The starting design is an antibody Fv modelled against loops and a nearby strand of an ester cyclase from a Caldilineaceae bacterium. All structures and binding outcomes here are computed, and none is measured.

Target: MMTESNIQLVREWVEVGWNQSDPDRLADFFPPTFMNEGQPATVDVLIQWNERQRTAFPDIHYEIEDIFATDDRVALRWMATATHTGTLWGFIPSTRKHASWKGIHMLRIVDGRIAEIWATSDIPSMLQQLGVTLQLPEST

Starting design: VH: EVQLVESGGGLVQPGGSLRLSCAASEIDISKDIMRWVRQAPGKGLEWVSDINFLSLLLYADSVKGRFSISRDNSKNTMYLQMSDLRAEDTAVYYCARSRPELARRIDVWGQGTTVTVSS VL: DIQMTQSPASLSASVGDRVTISCQASQDVSNKLNWYQHKPGRAPKLLIFDASKRHTGVPSRFSGSGSGTHFTLTISSLQPEDIATYYCLQVEYMPLTFGGGTKVEIK

Computed backbone of the complex, before any changes:
């Protein structure tokens, strides 16, 4: 397999799809249907997620910190940086605070396209930096 | 009808502690944004704290580190644990609610409970 | 924090008069401005949300207008039951901030 070309595909996806947030070019990276977190999806899911992120964080920028590939798999570690100037998830008004947080993607590449996405990110760290706390209720 | 009833107010010395309760009826507080707002004597309203349906907490800077918002879903009751109380914390404390799909509206309020911090 | 300045601090008017209350934000809050009515010893009540939309059950004599930094609440024909203090609240930015209030009385 061409692991270098798979890495290049993913680097371009991060730049075009995440940093430029270009919906017209996003379909270039995916088959008509792909697996997203174990569910069939189209690029519309990614477009909606990106719009939601950019509503809260209009200046969000993603930087790849590490990336490697073996066979048909690509794994990457990234950092996001942003300022919270819009409403987060529809119910947290702008805090005007800066945040940086990390995430990991694991991808499967088929015929030069991203056929499967698994991802996680440090949302608790992002929230804490915005002055938002997660705390379980104590029994009384 | 939807009701919020605050309790636990009273007279407390500076540096003391007090826990306010907000009992809710006809809503499930685990699914809403629950809020505390206060009014000092002769002053306007001041937002104090939120706890939302994801158990995310927010605080006004004036109370951060001293006040702790929480809830007990089995009792449908929200709490405000107040510590290191100061004279400027003297106020009527209201609990209030926003629905998550209408988060910008505080559409239900309680009648308030009075906290007096005095030596 | 966003400072909300209300004017006047108090007013007196006759039954049937048109009453206008102003609210100024220290920066642009779009239309994310609510109005509340508060009578002593009672729970505050939502009157207006999104600057101009009446909450369910609010009499049609109450209306709101404005966007950005300048907002008004109008009572087209003051009634005896409208004696209260009125507050604006901006909900665009954390922390949520109220205006100082406008006390409305009957002459």
């Amino acid at each position: 397999m061409m692991t270098e070309s798979n890495i290049q595909l993913v680097r371009e996806w991060v730049e075009v799809g995440w940093n430029q947030s270009d919906p017209d070019r996003l379909a270039d990276f995916f088959p008509p249907t792909f697996m997203n977190e174990g569910q069939p999806a189209t690029v519309d899911v990614l477009i909606q997620w990106n719009e939601r992120q950019r509503t809260a964080f209009p200046d969000i920028h993603y930087e790849i910190e590490d990336i490697f590939a073996t066979d048909d798999r690509v794994a990457l570690r990234w950092m996001a940086t942003a300022t919270h100037t819009g409403t987060l998830w529809g119910f947290i008004p702008s805090t005007r605070k800066h945040a940086s947080w990390k995430g990991i993607h694991m991808l499967r590449i088929v015929d030069g396209r991203i056929a499967e996405i698994w991802a996680t990110s440090d949302i608790p760290s992002m929230l804490q930096q915005l002055g938002v706390t997660l705390q379980l209720p104590e029994s009384t | 009808e939807v009701q919020l009833v605050e309790s636990g107010g009273g007279l407390v010395q500076p540096g003391g502690s007090l826990r306010l309760s907000c009992a809710a009826s006809e809503i499930d507080i685990s699914k809403d944004i629950m809020r505390w707002v206060r009014q000092a004597p002769g002053k306007g309203l001041e937002w104090v704290s939120d706890i939302n349906f994801l158990s995310l907490l927010l605080y006004a800077d004036s109370v951060k580190g001293r006040f702790s918002i929480s809830r007990d879903n089995s009792k449908n009751t929200m709490y405000l644990q107040m510590s290191d109380l100061r004279a400027e914390d003297t106020a009527v404390y209201y609990c209030a609610r926003s629905r998550p799909e209408l988060a910008r509206r505080i559409d239900v309020w309680g009648q308030g409970t009075t906290v007096t911090v005095s030596s | 924090d966003i400072q909300m300045t209300q004017s006047p601090a108090s007013l007196s008017a006759s039954v049937g008069d048109r009453v206008t209350i102003s609210c100024q934000a220290s920066q642009d809050v779009s239309n994310k401005l609510n109005w509340y009515q508060h009578k002593p010893g009672r729970a505050p009540k939502l009157l207006i949300f999104d600057a101009s939309k009446r909450h369910t059950g609010v009499p049609s004599r109450f209306s709101g207008s404005g966007s950005g930094t300048h907002f008004t609440l109008t009572i087209s024909s003051l009634q005896p039951e409208d004696i209260a203090t009125y507050y604006c609240l901006q909900v665009e930015y954390m922390p949520l901030t109220f205006g100082g209030g406008t006390k409305v009385e009957i002459k």

Binder residues are marked HC (heavy chain) or LC (light chain), and unmarked residues are the target's. Numbering is sequential along each chain.

CDR-H2 runs alongside the target strand, with backbone hydrogen bonds from HC S55 to Q135 and from HC L57 to T133. HC L56 lies against W89, L127, V132 and L134, while HC N52, F53, L54 and A103 gather around the target's F91. In CDR-L3, LC Y93 and M94 meet the target from P93 to R96. Each step mutates the best design so far, called the template.

Step 1 makes the HC S55G, HC L57I and LC Y93D variant, which is dropped because it is predicted to bind far worse. No reliable pose emerges. Glycine may loosen the backbone that bonds to Q135, and aspartate lacks the ring that LC Y93 rests on S94 and R96, but their effects cannot be separated.

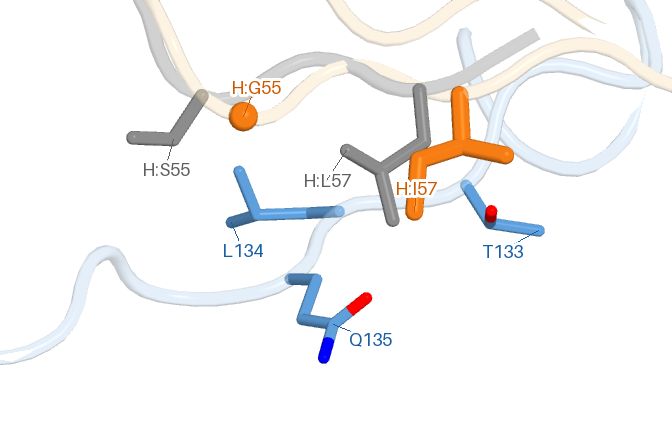
HC L57I and S55G beside target T133, L134 and Q135, with old side chains gray, new ones orange and target residues blue. Here and below, any dashes link polar atoms that lie close in one sampled model; only those that persist from model to model count as bonds in the text.

Step 2 tries HC F53H, L57G and L58S with LC L96W, which in silico should lower affinity sharply. The model cannot place this variant with confidence. The HC mutations remove hydrophobic side chains from F91, from T133 and Q135, and from V132, which plausibly costs too much packing. LC L96 only grazes P93 and may lack room for tryptophan.

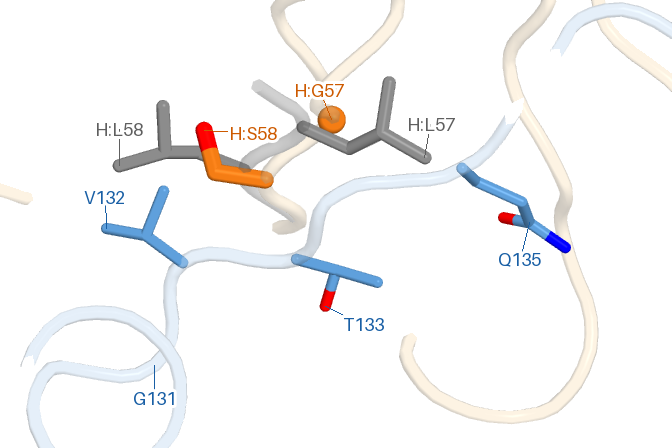
HC L57G and L58S, overlaid on the template's pose, near target V132, T133 and Q135.

Following HC I33F and F53W with LC Y93N and L96I in step 3, the binder is expected to bind much more weakly. Its pose is uncertain. Two enlarged side chains may crowd F91, and asparagine probably covers less of S94 and R96 than tyrosine does.

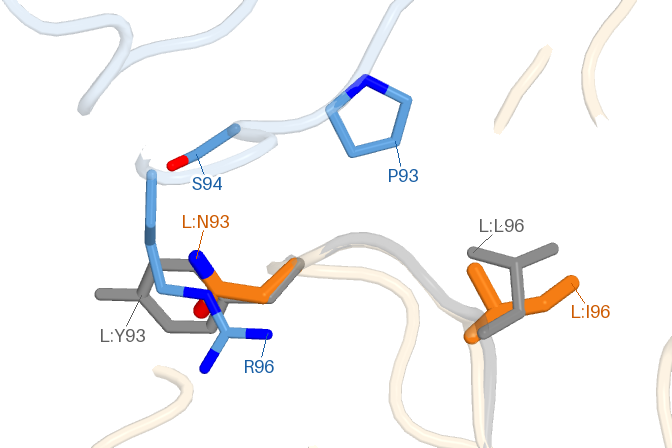
LC Y93N and L96I, overlaid on the template's pose, near target P93, S94 and R96.

The step 4 variant, HC S55G, L56I and Y59L with LC V91I, is set aside with far worse predicted binding. HC G55 keeps the bond to Q135, so that bond does not need serine. HC I56 holds W89 but exchanges L127, V132 and L134 for F91 and I92, while HC F53 and L54 lose their hold on F91. Isoleucine branches closer to the backbone than leucine and may fit this patch poorly. New contacts, including a hydrogen bond from the HC I69 backbone to Q135, evidently do not compensate.

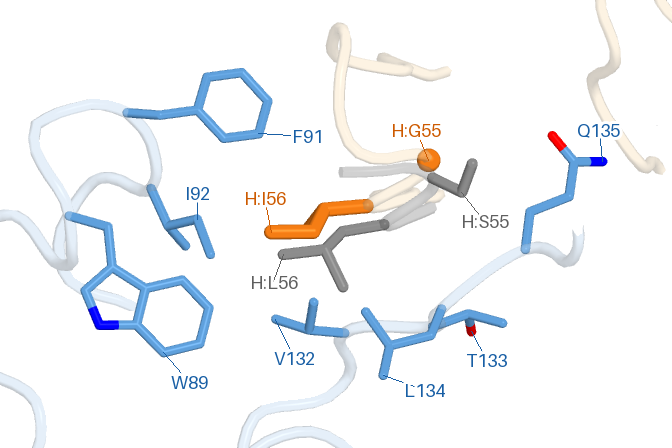
HC L56I and S55G among target W89, F91, I92, V132, L134 and Q135.

In step 5, HC L58M with LC K32E and E92R should raise affinity in silico. LC E92 only brushes P93 and S94, whereas LC R92 forms a backbone hydrogen bond with S94. HC M58 keeps a hydrophobic side chain on V132, and LC position 32 has no lasting contact before or after. HC N52 eases off F91, and HC R104 loses its hydrogen bond to T87. The added backbone bond may explain the gain, though no mutation is tested alone. All three carry forward in the new template.

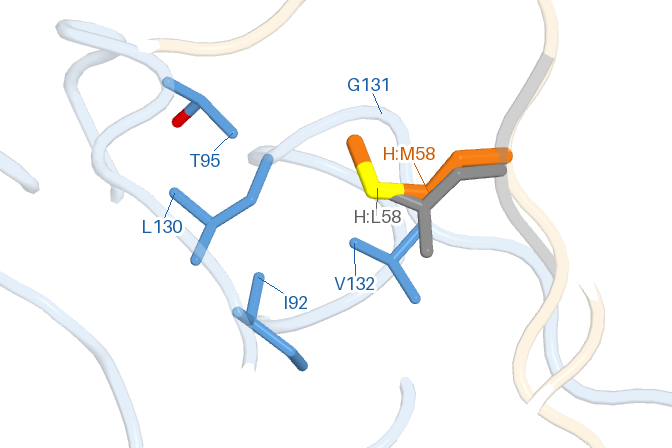
HC L58M beside target I92, T95, L130, G131 and V132.

After HC F53L, S55K and L56I with LC P95A in step 6, modelled binding is much weaker. HC L53 still meets F91, HC K55 adds packing against Q135 and P137, and LC D1 gains a salt bridge with R96. However, HC I56 gives up L127 while picking up W89 and I92. That echoes step 4 and suggests that leucine's reach toward L127 matters.

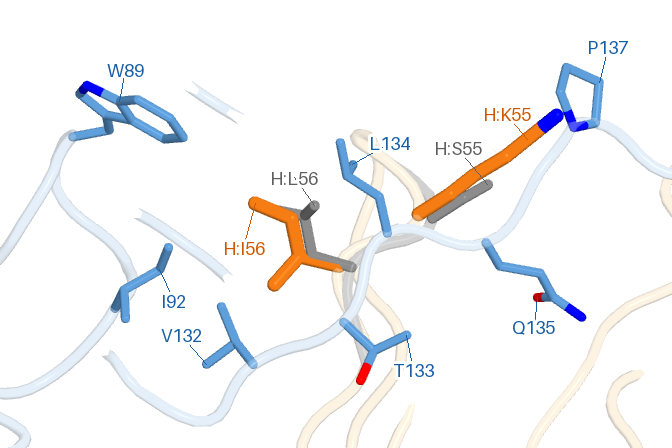
HC L56I and S55K with target W89, I92, V132, L134, Q135 and P137.

Step 7's variant, HC N52S, L57I and P100L, brings no clear gain or loss in predicted binding. HC S52 and L100 turn glancing contacts with F91 into packing, and HC I57 preserves leucine's contacts with T133 and Q135. HC I33 and L56 also close in on F91, but HC L54 lets go of it. The rearrangements may roughly cancel, and the template is unchanged.

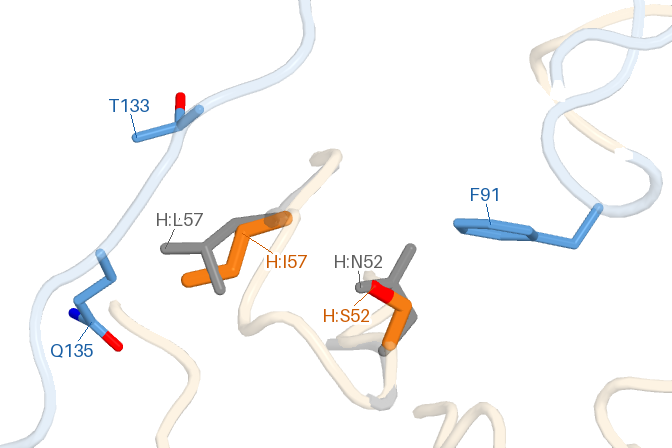
HC L57I and N52S with target F91, T133 and Q135.

In silico, step 8's HC L57S and M58K with LC Q27W should lower affinity greatly. No dependable pose is found. Serine offers little surface to T133 and Q135, and lysine brings a charge to hydrophobic V132, so either could weaken the grip on the strand. LC Q27 only skims R96, and the effect of tryptophan there is unclear.

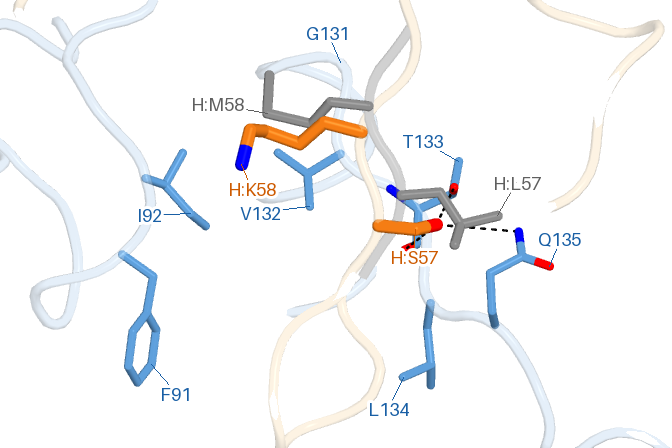
HC L57S and M58K near target F91, I92 and the stretch from G131 to Q135.

Following HC I33P, L54I, S55D and L57Q in step 9, the binder is predicted to bind far more weakly. The model settles on no convincing arrangement. Proline may distort CDR-H1 near F91, while aspartate and glutamine add charge and polarity to the segment that pairs with T133 and Q135.

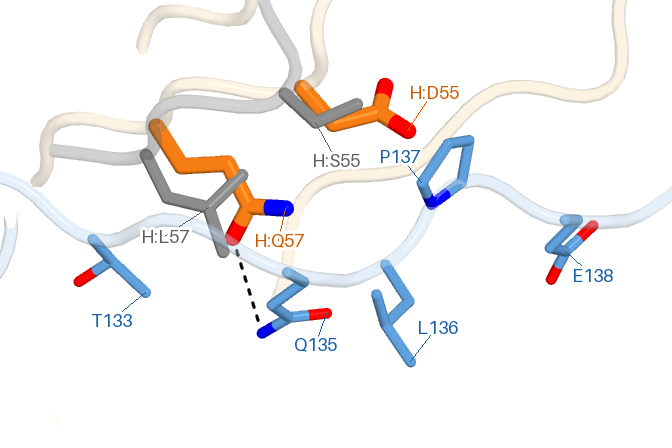
HC L57Q and S55D near target T133 and the stretch from Q135 to E138.

The HC I33V, S55A and A103T variant of step 10 is dropped, as its computed binding is worse. HC A55 retains the backbone bond to Q135, and HC T103 sits against F91 as alanine does. HC V33 loses only a faint touch on F91, so the contacts do not readily explain the result.

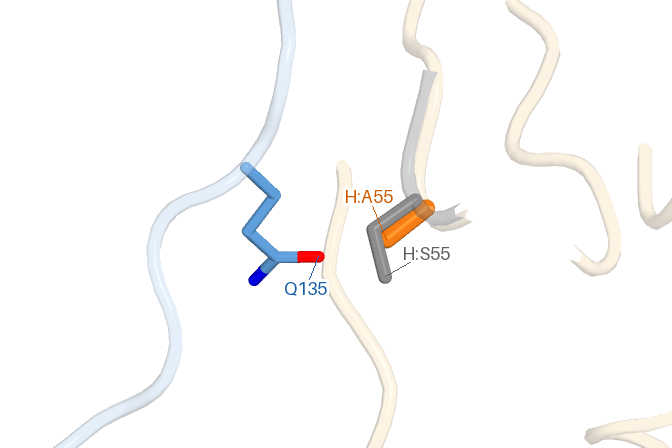
HC S55A beside target Q135.

Step 11 combines HC F53W, L54T and L57I with LC M94L, which in silico should lower affinity substantially. LC L94 reproduces methionine's packing and backbone bonds, and HC I57 stays bonded to T133. The larger change is at F91: HC W53 hardly reaches it, and HC T54 and A103 no longer press against it. Although HC I33 and N52 move in, disruption around this ring is the likeliest cause.

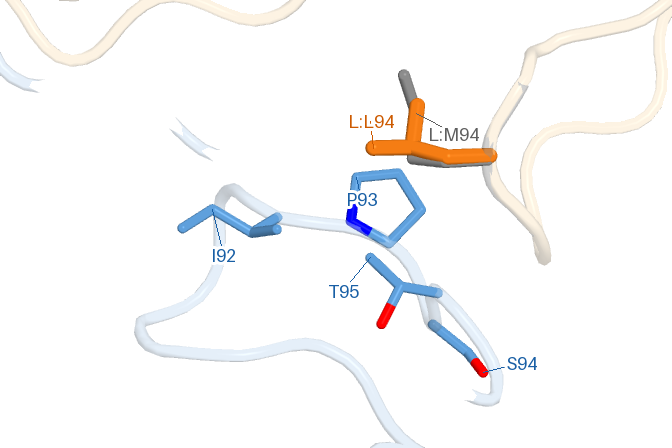
LC M94L with target I92, P93, S94 and T95.

Following HC D32N, N52S, L57I and R99E in step 12, the binder is predicted to bind more strongly. HC S52 settles against F91, which asparagine only grazes, and HC I57 keeps the T133 bond and Q135 packing. HC I33 gains F91, and HC L56 gains both W89 and F91.

Step 7 shares HC N52S and L57I without a benefit, so the difference lies in adding HC D32N and R99E or in retaining HC P100. Neither HC N32 nor HC E99 steadily touches the target, which suggests that any effect is indirect, through charge or loop shape. HC L54 also stays on F91 this time. All four mutations join the template.

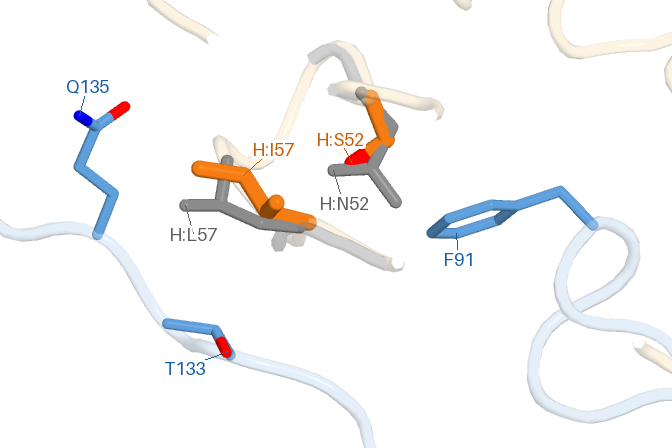
HC L57I and N52S beside target F91, T133 and Q135.

Step 13's variant, HC S52N, F53P and I57L with LC R54L, is predicted to bind worse and is not kept. HC N52 and P53 both still contact F91, HC L57 regains packing on T133, and LC position 54 stays out of the interface. HC L56 and A103 lose F91, despite new contacts nearby. Proline may reshape CDR-H2, but its effect is entangled with the two reversions.

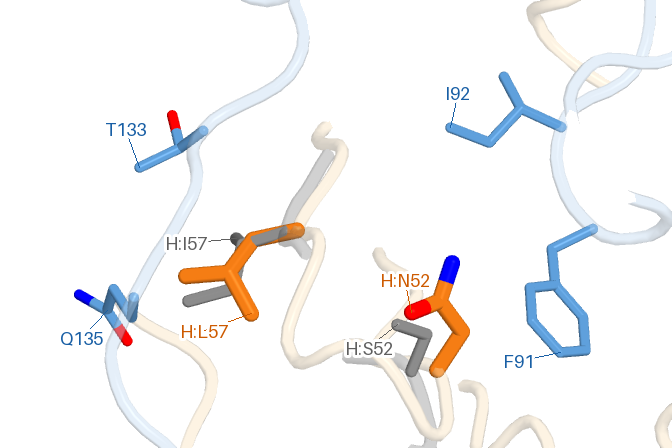
HC I57L and S52N with target F91, I92, T133 and Q135.

In step 14, HC L54A, L56R and I57R should, in silico, lower affinity steeply. The variant has no trustworthy pose. Alanine shortens a side chain that covers F91, and arginine at HC 56 would put a charge among W89, F91, L127, V132 and L134, probably a poor match for so hydrophobic a surface.

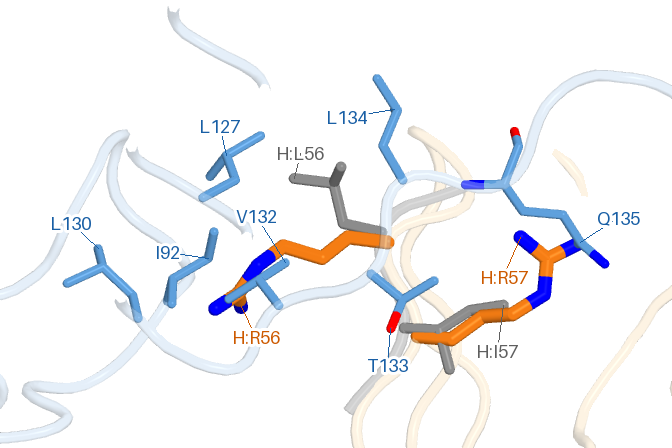
HC L56R and I57R, overlaid on the template's pose, near target L127, V132, T133, L134 and Q135.

The best design is the template from step 12, which is predicted to bind far better than the start. It carries HC D32N, N52S, L57I, L58M and R99E with LC K32E and E92R.

Final design: VH: EVQLVESGGGLVQPGGSLRLSCAASEIDISKNIMRWVRQAPGKGLEWVSDISFLSLIMYADSVKGRFSISRDNSKNTMYLQMSDLRAEDTAVYYCARSEPELARRIDVWGQGTTVTVSS VL: DIQMTQSPASLSASVGDRVTISCQASQDVSNELNWYQHKPGRAPKLLIFDASKRHTGVPSRFSGSGSGTHFTLTISSLQPEDIATYYCLQVRYMPLTFGGGTKVEIK

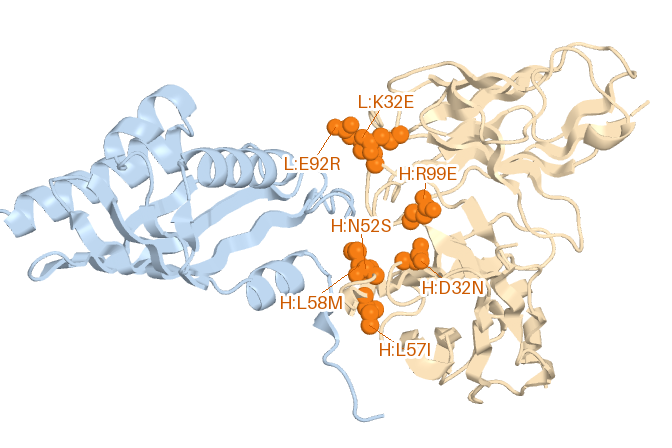
The whole final complex, with the target pale blue, the binder pale orange and side chains that differ from the start as orange spheres.

Against this target, the predictions favor hydrophobic packing held in register by backbone hydrogen bonds. F91 is best surrounded by HC I33, S52, F53, L54 and A103. Along the strand, HC S55 and I57 supply the backbone bonds. The preferred side chains there are leucine at HC 56, reaching L127, leucine or isoleucine at HC 57, and methionine or leucine at HC 58, over V132. LC R92 and M94 bond to the backbone of S94, while the ring of LC Y93 covers S94 and R96.

The predictions disfavor variants with isoleucine or arginine at HC 56, glycine or polar residues at HC 57, polar residues at HC 58, or replacements for HC F53, HC L54, HC S55 or LC Y93. Each of these comes alongside other mutations, so they are trends rather than isolated effects. Extra contacts alone do not ensure better predicted binding, and keeping both F91 and the L127 patch covered appears to matter more.